The target was a heavy-metal-associated domain-containing protein from Corynebacterium, or possibly one domain of it, and the binder was a nanobody (VHH).

Target sequence: MTKNYTVNGLNSQEDADTLVAEINEVPGTQGAEIDLVTGRVSVSGEGFADDQILDAVESAGFSLLVE

Starting nanobody: QVQLQESGGGLVQAGGSLRLSCAASGRTSEIRSMGWFRQAPGKEREFVAAVNLRYGITYYADSVKGRFTISRDNAKNTVFLQMNSLKPEDTAVYYCAGGVRGAGPREPESVDYWGKGTQVTVSS

A model of the two together, with the target as the first chain:
Amino acid sequence: MTKNYTVNGLNSQEDADTLVAEINEVPGTQGAEIDLVTGRVSVSGEGFADDQILDAVESAGFSLLVE
Amino acid sequence: QVQLQESGGGLVQAGGSLRLSCAASGRTSEIRSMGWFRQAPGKEREFVAAVNLRYGITYYADSVKGRFTISRDNAKNTVFLQMNSLKPEDTAVYYCAGGVRGAGPREPESVDYWGKGTQVTVSS
Repeated sequence: MTKNYTVNGLNSQEDADTLVAEINEVPGTQGAEIDLVTGRVSVSGEGFADDQILDAVESAGFSLLVE
Repeated sequence: QVQLQESGGGLVQAGGSLRLSCAASGRTSEIRSMGWFRQAPGKEREFVAAVNLRYGITYYADSVKGRFTISRDNAKNTVFLQMNSLKPEDTAVYYCAGGVRGAGPREPESVDYWGKGTQVTVSS
């Protein structure tokens, strides 16, 4: 499955690389794709929860936007 | 609970090079990023460079890209700033900065630990 998130604070490719590295530490994730223009983050995998992605985003130094 | 100690500052002529070191001690396991800020007289403290300690991802201010290189030695809990092609406008106190988050802090308000600073003076 793929879940989509909007992340605030991504201002460079280095920020995206940092976030992908943190997301890859979450059990069940199989990859993440980041659109720096929109802040959209697409996470692929099975068995991961939204709060695990929130924790990864915050640990990377960014914010998860709640709609 | 984390102490940051800078070294390597000094006086250098324009066009020269200098290498700064910052060693972390104490509860170093909570540090996820380290980097450098600088403050010239009469100016605000500004970001220079940072590195994610686990993944090695580096960040640079535009004003230093291509001239400065940040590197790390995780076995010694130490980061280095190699400063080449120095200009008089690089004159500042350089502060080591430590962060508990993966992306290196780019704003002073995001820094979790500060060093005491080391003076770098570039003469014309």

The site on the target was acidic and mostly helical. One stretch supplied Glu14, Asp15, Asp17, Thr18, Ala21, Glu22 and Glu25, another supplied Glu58, Ser59 and Ala60, and loops added Ser12, Gly61 and Phe62. Numbering runs sequentially along each chain, without an antibody scheme.

All structures and outcomes were computed rather than measured, with binding judged by scoring the predicted interfaces. Each round edited the best design so far, called the template.

## Round 1: CDR2 and CDR3

I57L+Y59R+R101H ranked far lower than the starting design. Originally, the binder's Ile57 lay against target Glu14, Asp17 and Thr18, and its Arg101 against target Gly61. Its Tyr59 rested on target Glu14 and Asp15, hydrogen-bonding to Thr18 and the Glu14 backbone. The variant could not be placed reliably, and no single edit could be blamed.

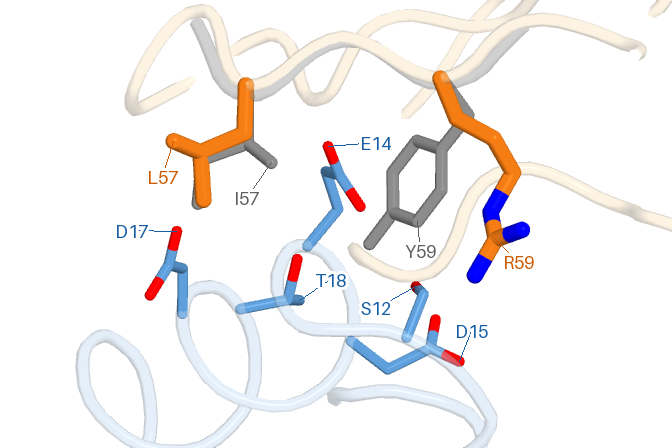
I57L+Y59R overlaid on the template's pose near target Glu14, Asp15, Asp17 and Thr18, with old side chains gray, new ones orange and target residues blue. Only one of the repeated predictions is pictured each time, with dashes for its possible hydrogen bonds; the text follows the consensus of the predictions, so the two can differ.

## Round 2: position 106

R106Y was expected to reduce affinity greatly. The binder's Arg106 had formed a salt bridge with target Asp15, and with tyrosine the binding mode became uncertain. A neutral ring cannot supply that positive charge, which probably explained the loss.

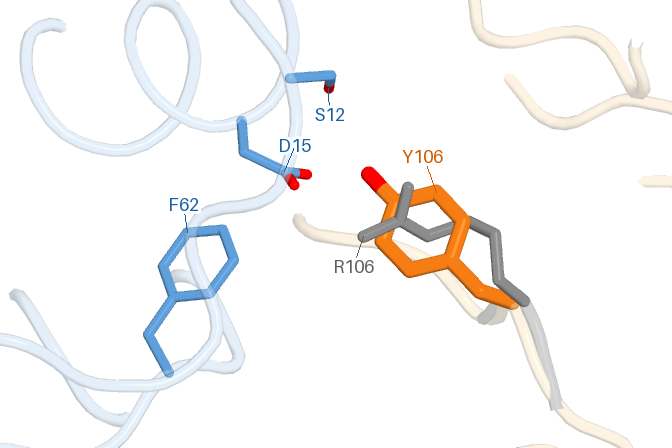
R106Y overlaid on the template's pose, with target Ser12, Asp15 and Phe62.

## Round 3: position 52

N52G was far inferior by the score and gave no dependable pose. The binder's Asn52 had only grazed target Thr18, so contacts explained little. Asparagine may have helped hold CDR2 in shape.

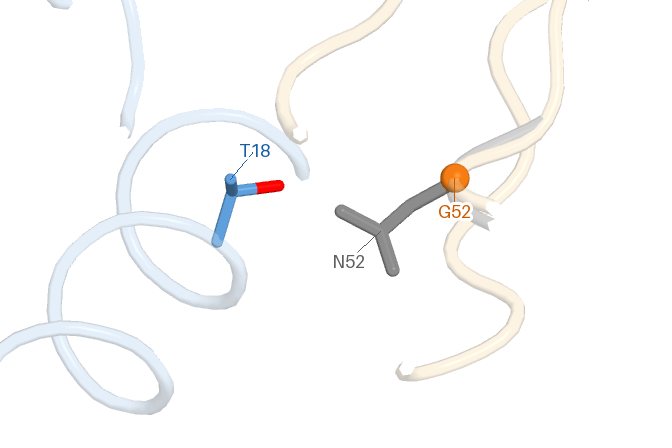
N52G overlaid on the template's pose, with target Thr18.

## Round 4: positions 58, 101 and 102

T58Y+R101Q+G102N ranked much lower, leaving the complex poorly defined. In the template, binder Thr58 brushed target Glu14, binder Arg101 met target Gly61, and binder Gly102 shared a backbone hydrogen bond with target Ser59. Added bulk or lost charge could have been responsible, but the effects were inseparable.

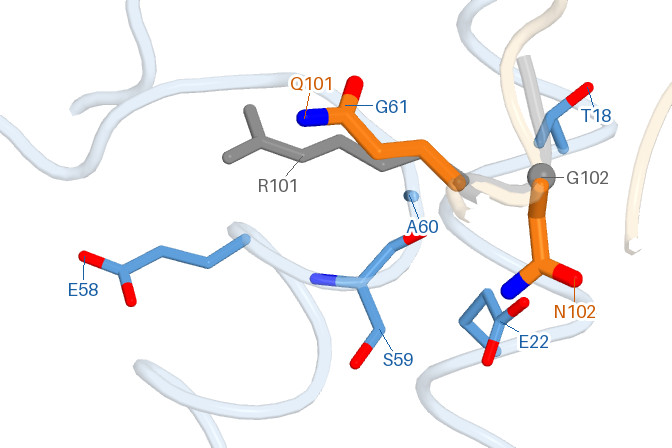
R101Q+G102N overlaid on the template's pose, with target Thr18, Glu22 and Glu58 through Gly61.

## Round 5: position 58

T58S left the ranking essentially unchanged and was not carried forward. Either residue made only marginal contact with target Glu14, suggesting that threonine's methyl group contributed little.

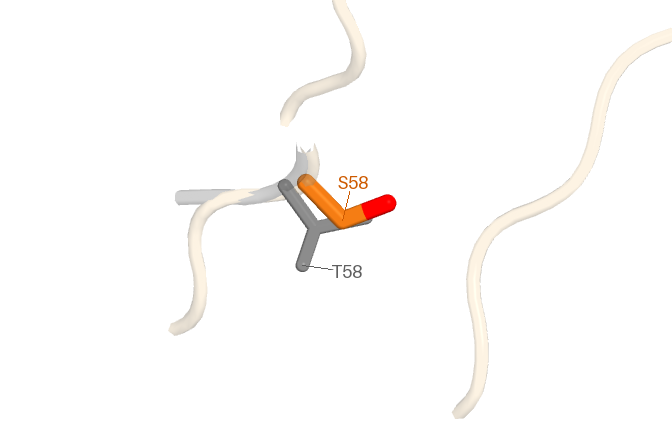
T58S, with no target residue close enough to be drawn.

## Round 6: position 59

Y59H was inferior by the score, and its placement was uncertain. Histidine is shorter than tyrosine and lacks its hydroxyl. It probably could not reproduce the way binder Tyr59 both covered target Glu14 and Asp15 and hydrogen-bonded to Glu14 and Thr18.

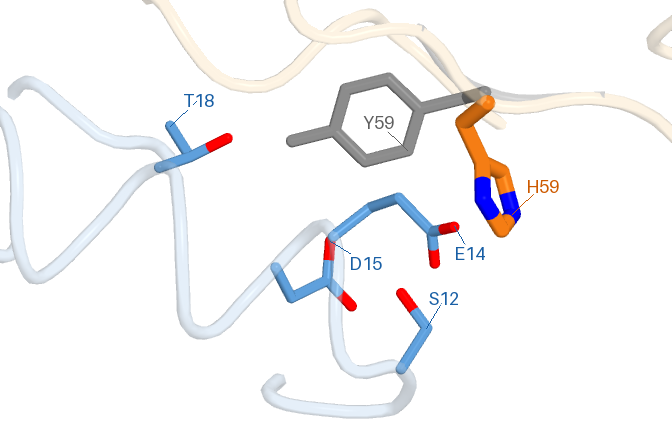
Y59H overlaid on the template's pose, with target Ser12, Glu14, Asp15 and Thr18.

## Round 7: position 54

With R54T, affinity was expected to fall sharply. The binder's Arg54 had reached target Glu25 to form a salt bridge, whereas the variant had no trustworthy pose. Threonine is short and neutral, and this template apparently could not spare the charge pair.

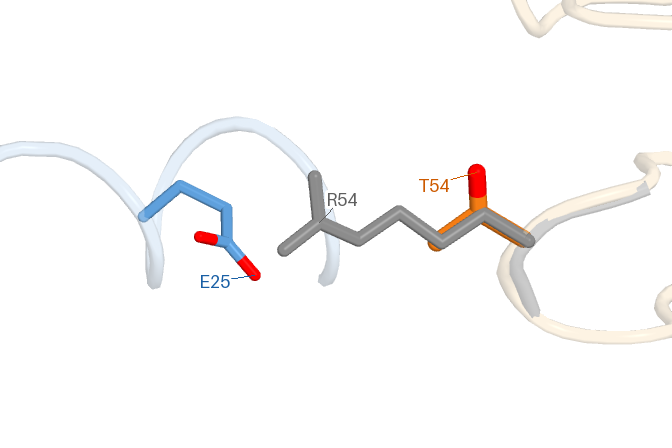
R54T overlaid on the template's pose, with target Glu25.

## Round 8: position 52

N52W ranked far below the template, with no reliable binding mode. Tryptophan may have crowded the space where binder Asn52 skimmed target Thr18. Since glycine had also fared badly, the position seemed sensitive to size or loop shape.

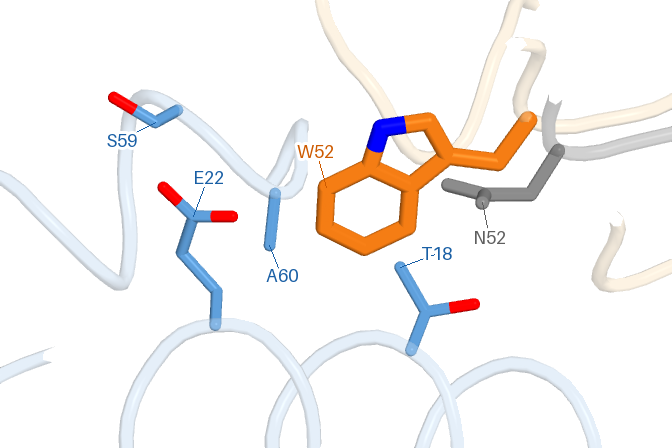
N52W, with target Thr18, Glu22, Ser59 and Ala60.

## Round 9: positions 54, 101 and 102

R54F+R101K+G102S was far superior by the score and became the template. Binder Phe54 gave up the salt bridge to target Glu25 and found no lasting partner. Binder Lys101 kept the contact with target Gly61, added one with Ser59 and hydrogen-bonded to the Glu58 backbone. Binder Ser102 retained the backbone bond to target Ser59, while also touching and hydrogen-bonding to Glu22.

Lysine's amine suits a backbone carbonyl, and serine offers a carboxylate a hydrogen-bond donor with little bulk. These CDR3 gains plausibly outweighed the lost bridge.

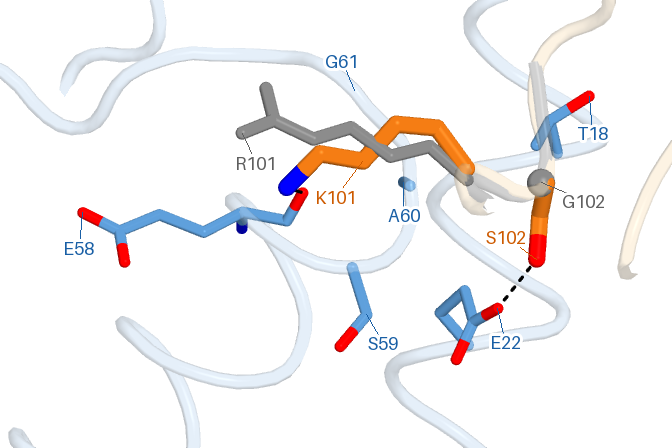
R101K+G102S, with target Thr18, Glu22 and Glu58 through Gly61.

## Round 10: position 54

F54R ranked higher and was carried forward. Where phenylalanine had made no persistent contact, arginine restored the salt bridge with target Glu25, which thus appeared helpful though not indispensable. The template now differed from the start only by R101K+G102S, so the gain belonged to that pair, with each edit's share unknown.

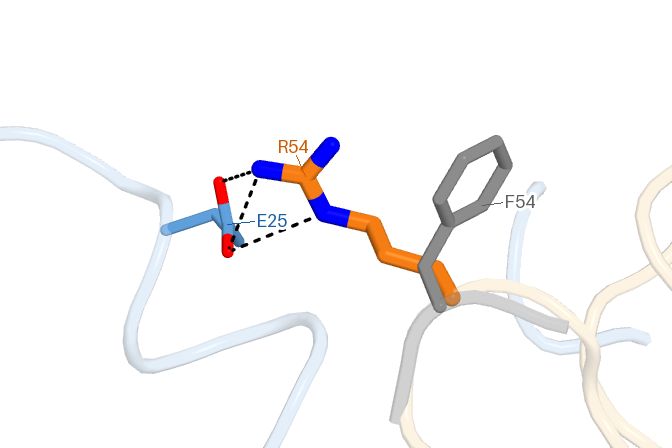
F54R, with target Glu25.

## Round 11: positions 57, 101 and 102

I57T+K101R+S102G was expected to reduce affinity substantially. It reversed both CDR3 edits, removing the side chains that bonded to target Glu58 and Glu22. The result was simply the starting design plus I57T, yet it lacked the start's defined pose. This suggested that the smaller, polar threonine poorly replaced isoleucine's packing against target Glu14, Asp17 and Thr18.

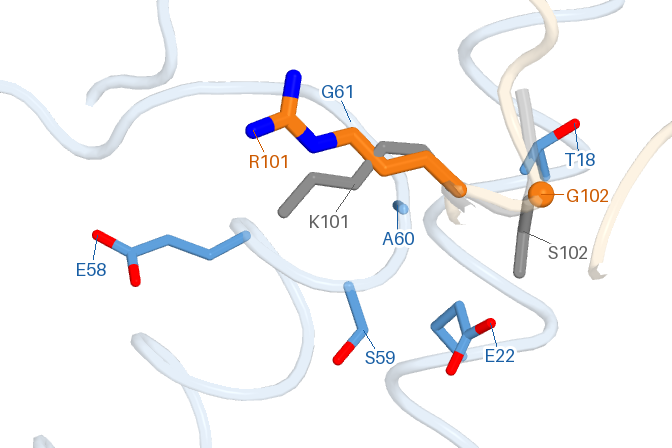
K101R+S102G overlaid on the template's pose, with target Thr18, Glu22 and Glu58 through Gly61.

## Round 12: position 55

Y55F ranked about level with the template, which kept its tyrosine. Both rings lay across target Ala21, Glu22 and Glu25, so in this design the hydroxyl seemed to add little.

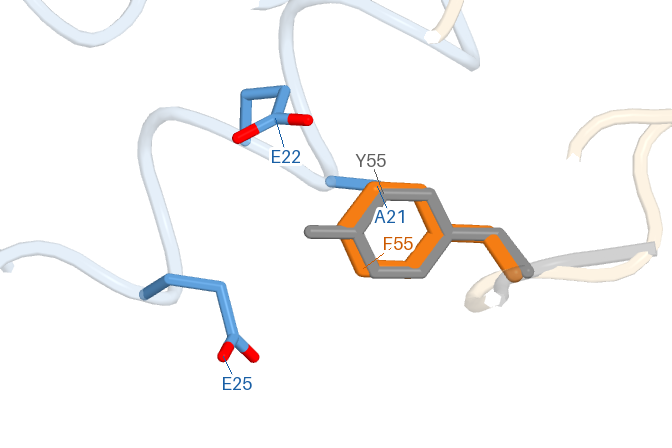
Y55F, with target Ala21, Glu22 and Glu25.

## Round 13: positions 32, 59 and 102

By the score, R32Y+Y59F+S102N was markedly inferior. The edits removed binder Arg32's salt bridge to target Glu22 and replaced Ser102, which bonded to the same glutamate. They also deleted the hydroxyl of binder Tyr59, a residue then bonded to target Glu14, Asp15 and Thr18. No credible pose emerged, and any of these changes could have contributed.

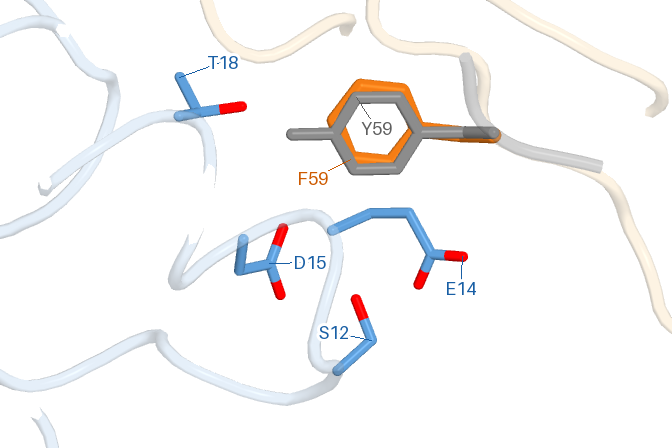
Y59F, with target Ser12, Glu14, Asp15 and Thr18.

## Round 14: positions 32, 57 and 59

R32Q+I57V+Y59F ranked lower than the template. Binder Gln32 lost the salt bridge to target Glu22, and the shorter Val57 still touched target Glu14 and Asp17 but no longer Thr18. Binder Phe59 kept only its packing on target Glu14, without hydrogen bonds. Binder Tyr55 gained a hydrogen bond to target Glu22, apparently too little to offset these combined losses.

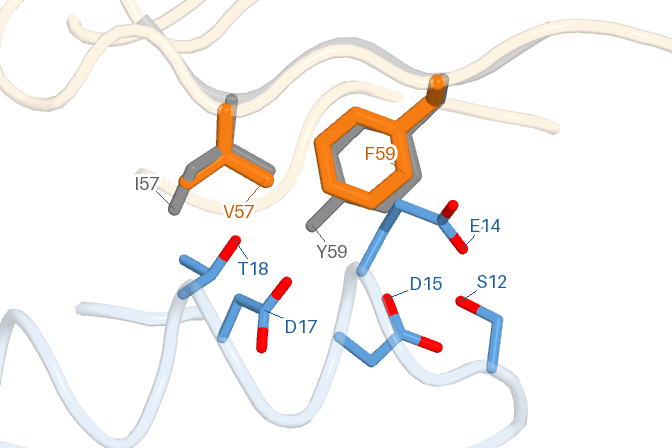
I57V+Y59F, with target Glu14, Asp15, Asp17 and Thr18.

## Round 15: position 33

S33T was expected to enhance affinity and entered the template. Neither serine nor threonine contacted the target consistently, but binder Tyr55 acquired a hydrogen bond to target Glu22. The branched threonine may have steadied the neighbouring loops, although direct contacts did not explain the gain.

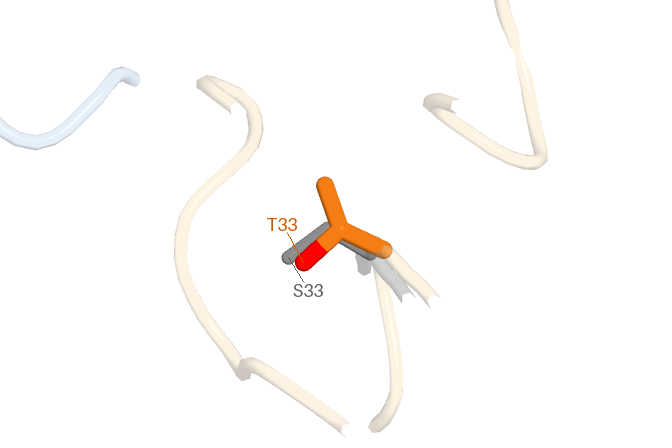
S33T, with no target residue near enough to be shown.

## Round 16: positions 32, 57 and 103

R32N+I57H+A103T ranked far lower and could not be positioned with confidence. It removed the charge facing target Glu22 and put a polar ring in place of binder Ile57. It also enlarged binder Ala103, which had nestled against target Phe62 and shared a backbone hydrogen bond with Ala60. Their separate costs remained unknown.

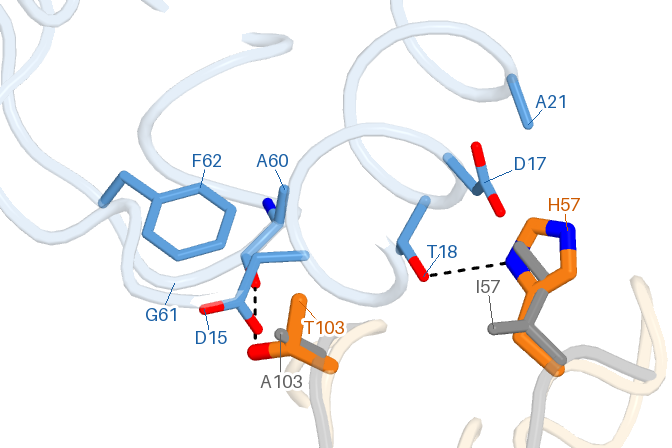
I57H+A103T overlaid on the template's pose, with target Asp17, Thr18, Ala60 and Phe62.

## The resulting design

The best design carried S33T+R101K+G102S and ranked far above the start, with a confidently predicted interface.

Final nanobody: QVQLQESGGGLVQAGGSLRLSCAASGRTSEIRTMGWFRQAPGKEREFVAAVNLRYGITYYADSVKGRFTISRDNAKNTVFLQMNSLKPEDTAVYYCAGGVKSAGPREPESVDYWGKGTQVTVSS

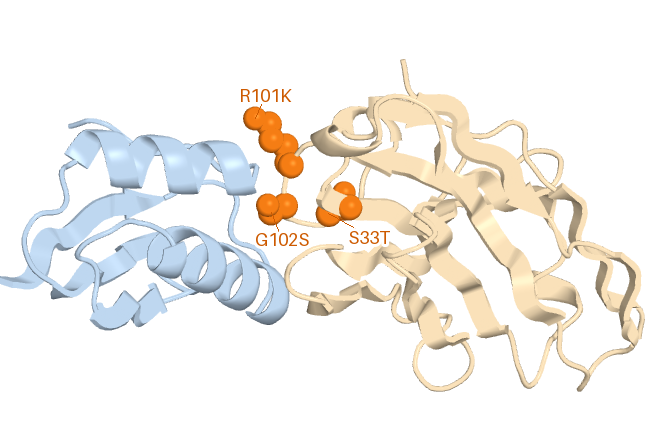
The whole final complex, with the target pale blue, the binder pale orange and side chains that differ from the start as orange spheres.

## What this target wanted

The predictions favored positive charges opposite the target's carboxylates: binder Arg106 at Asp15, Arg54 at Glu25 and Arg32 at Glu22. Single edits supported the first two, while Arg32 was only replaced alongside other residues.

Along the same helix, they favored an aromatic ring at binder position 55 over target Ala21, Glu22 and Glu25, with the final tyrosine also hydrogen-bonding to both glutamates. Binder position 57 did best with hydrophobic isoleucine, and position 59 with tyrosine, which combined packing with hydrogen bonds to target Glu14 and Thr18.

In CDR3, the preferred pair was Lys101, bonded to the target's Glu58 backbone, and the small donor Ser102, bonded to target Glu22. Binder residues 102 and 103 also paired their backbones with target Ser59 and Ala60. Despite little direct contact, binder Thr33 and Asn52 were favored too.

The predictions argued against neutralizing the bridging arginines, replacing Tyr59, putting polar residues at binder position 57, or making drastic size changes at position 52.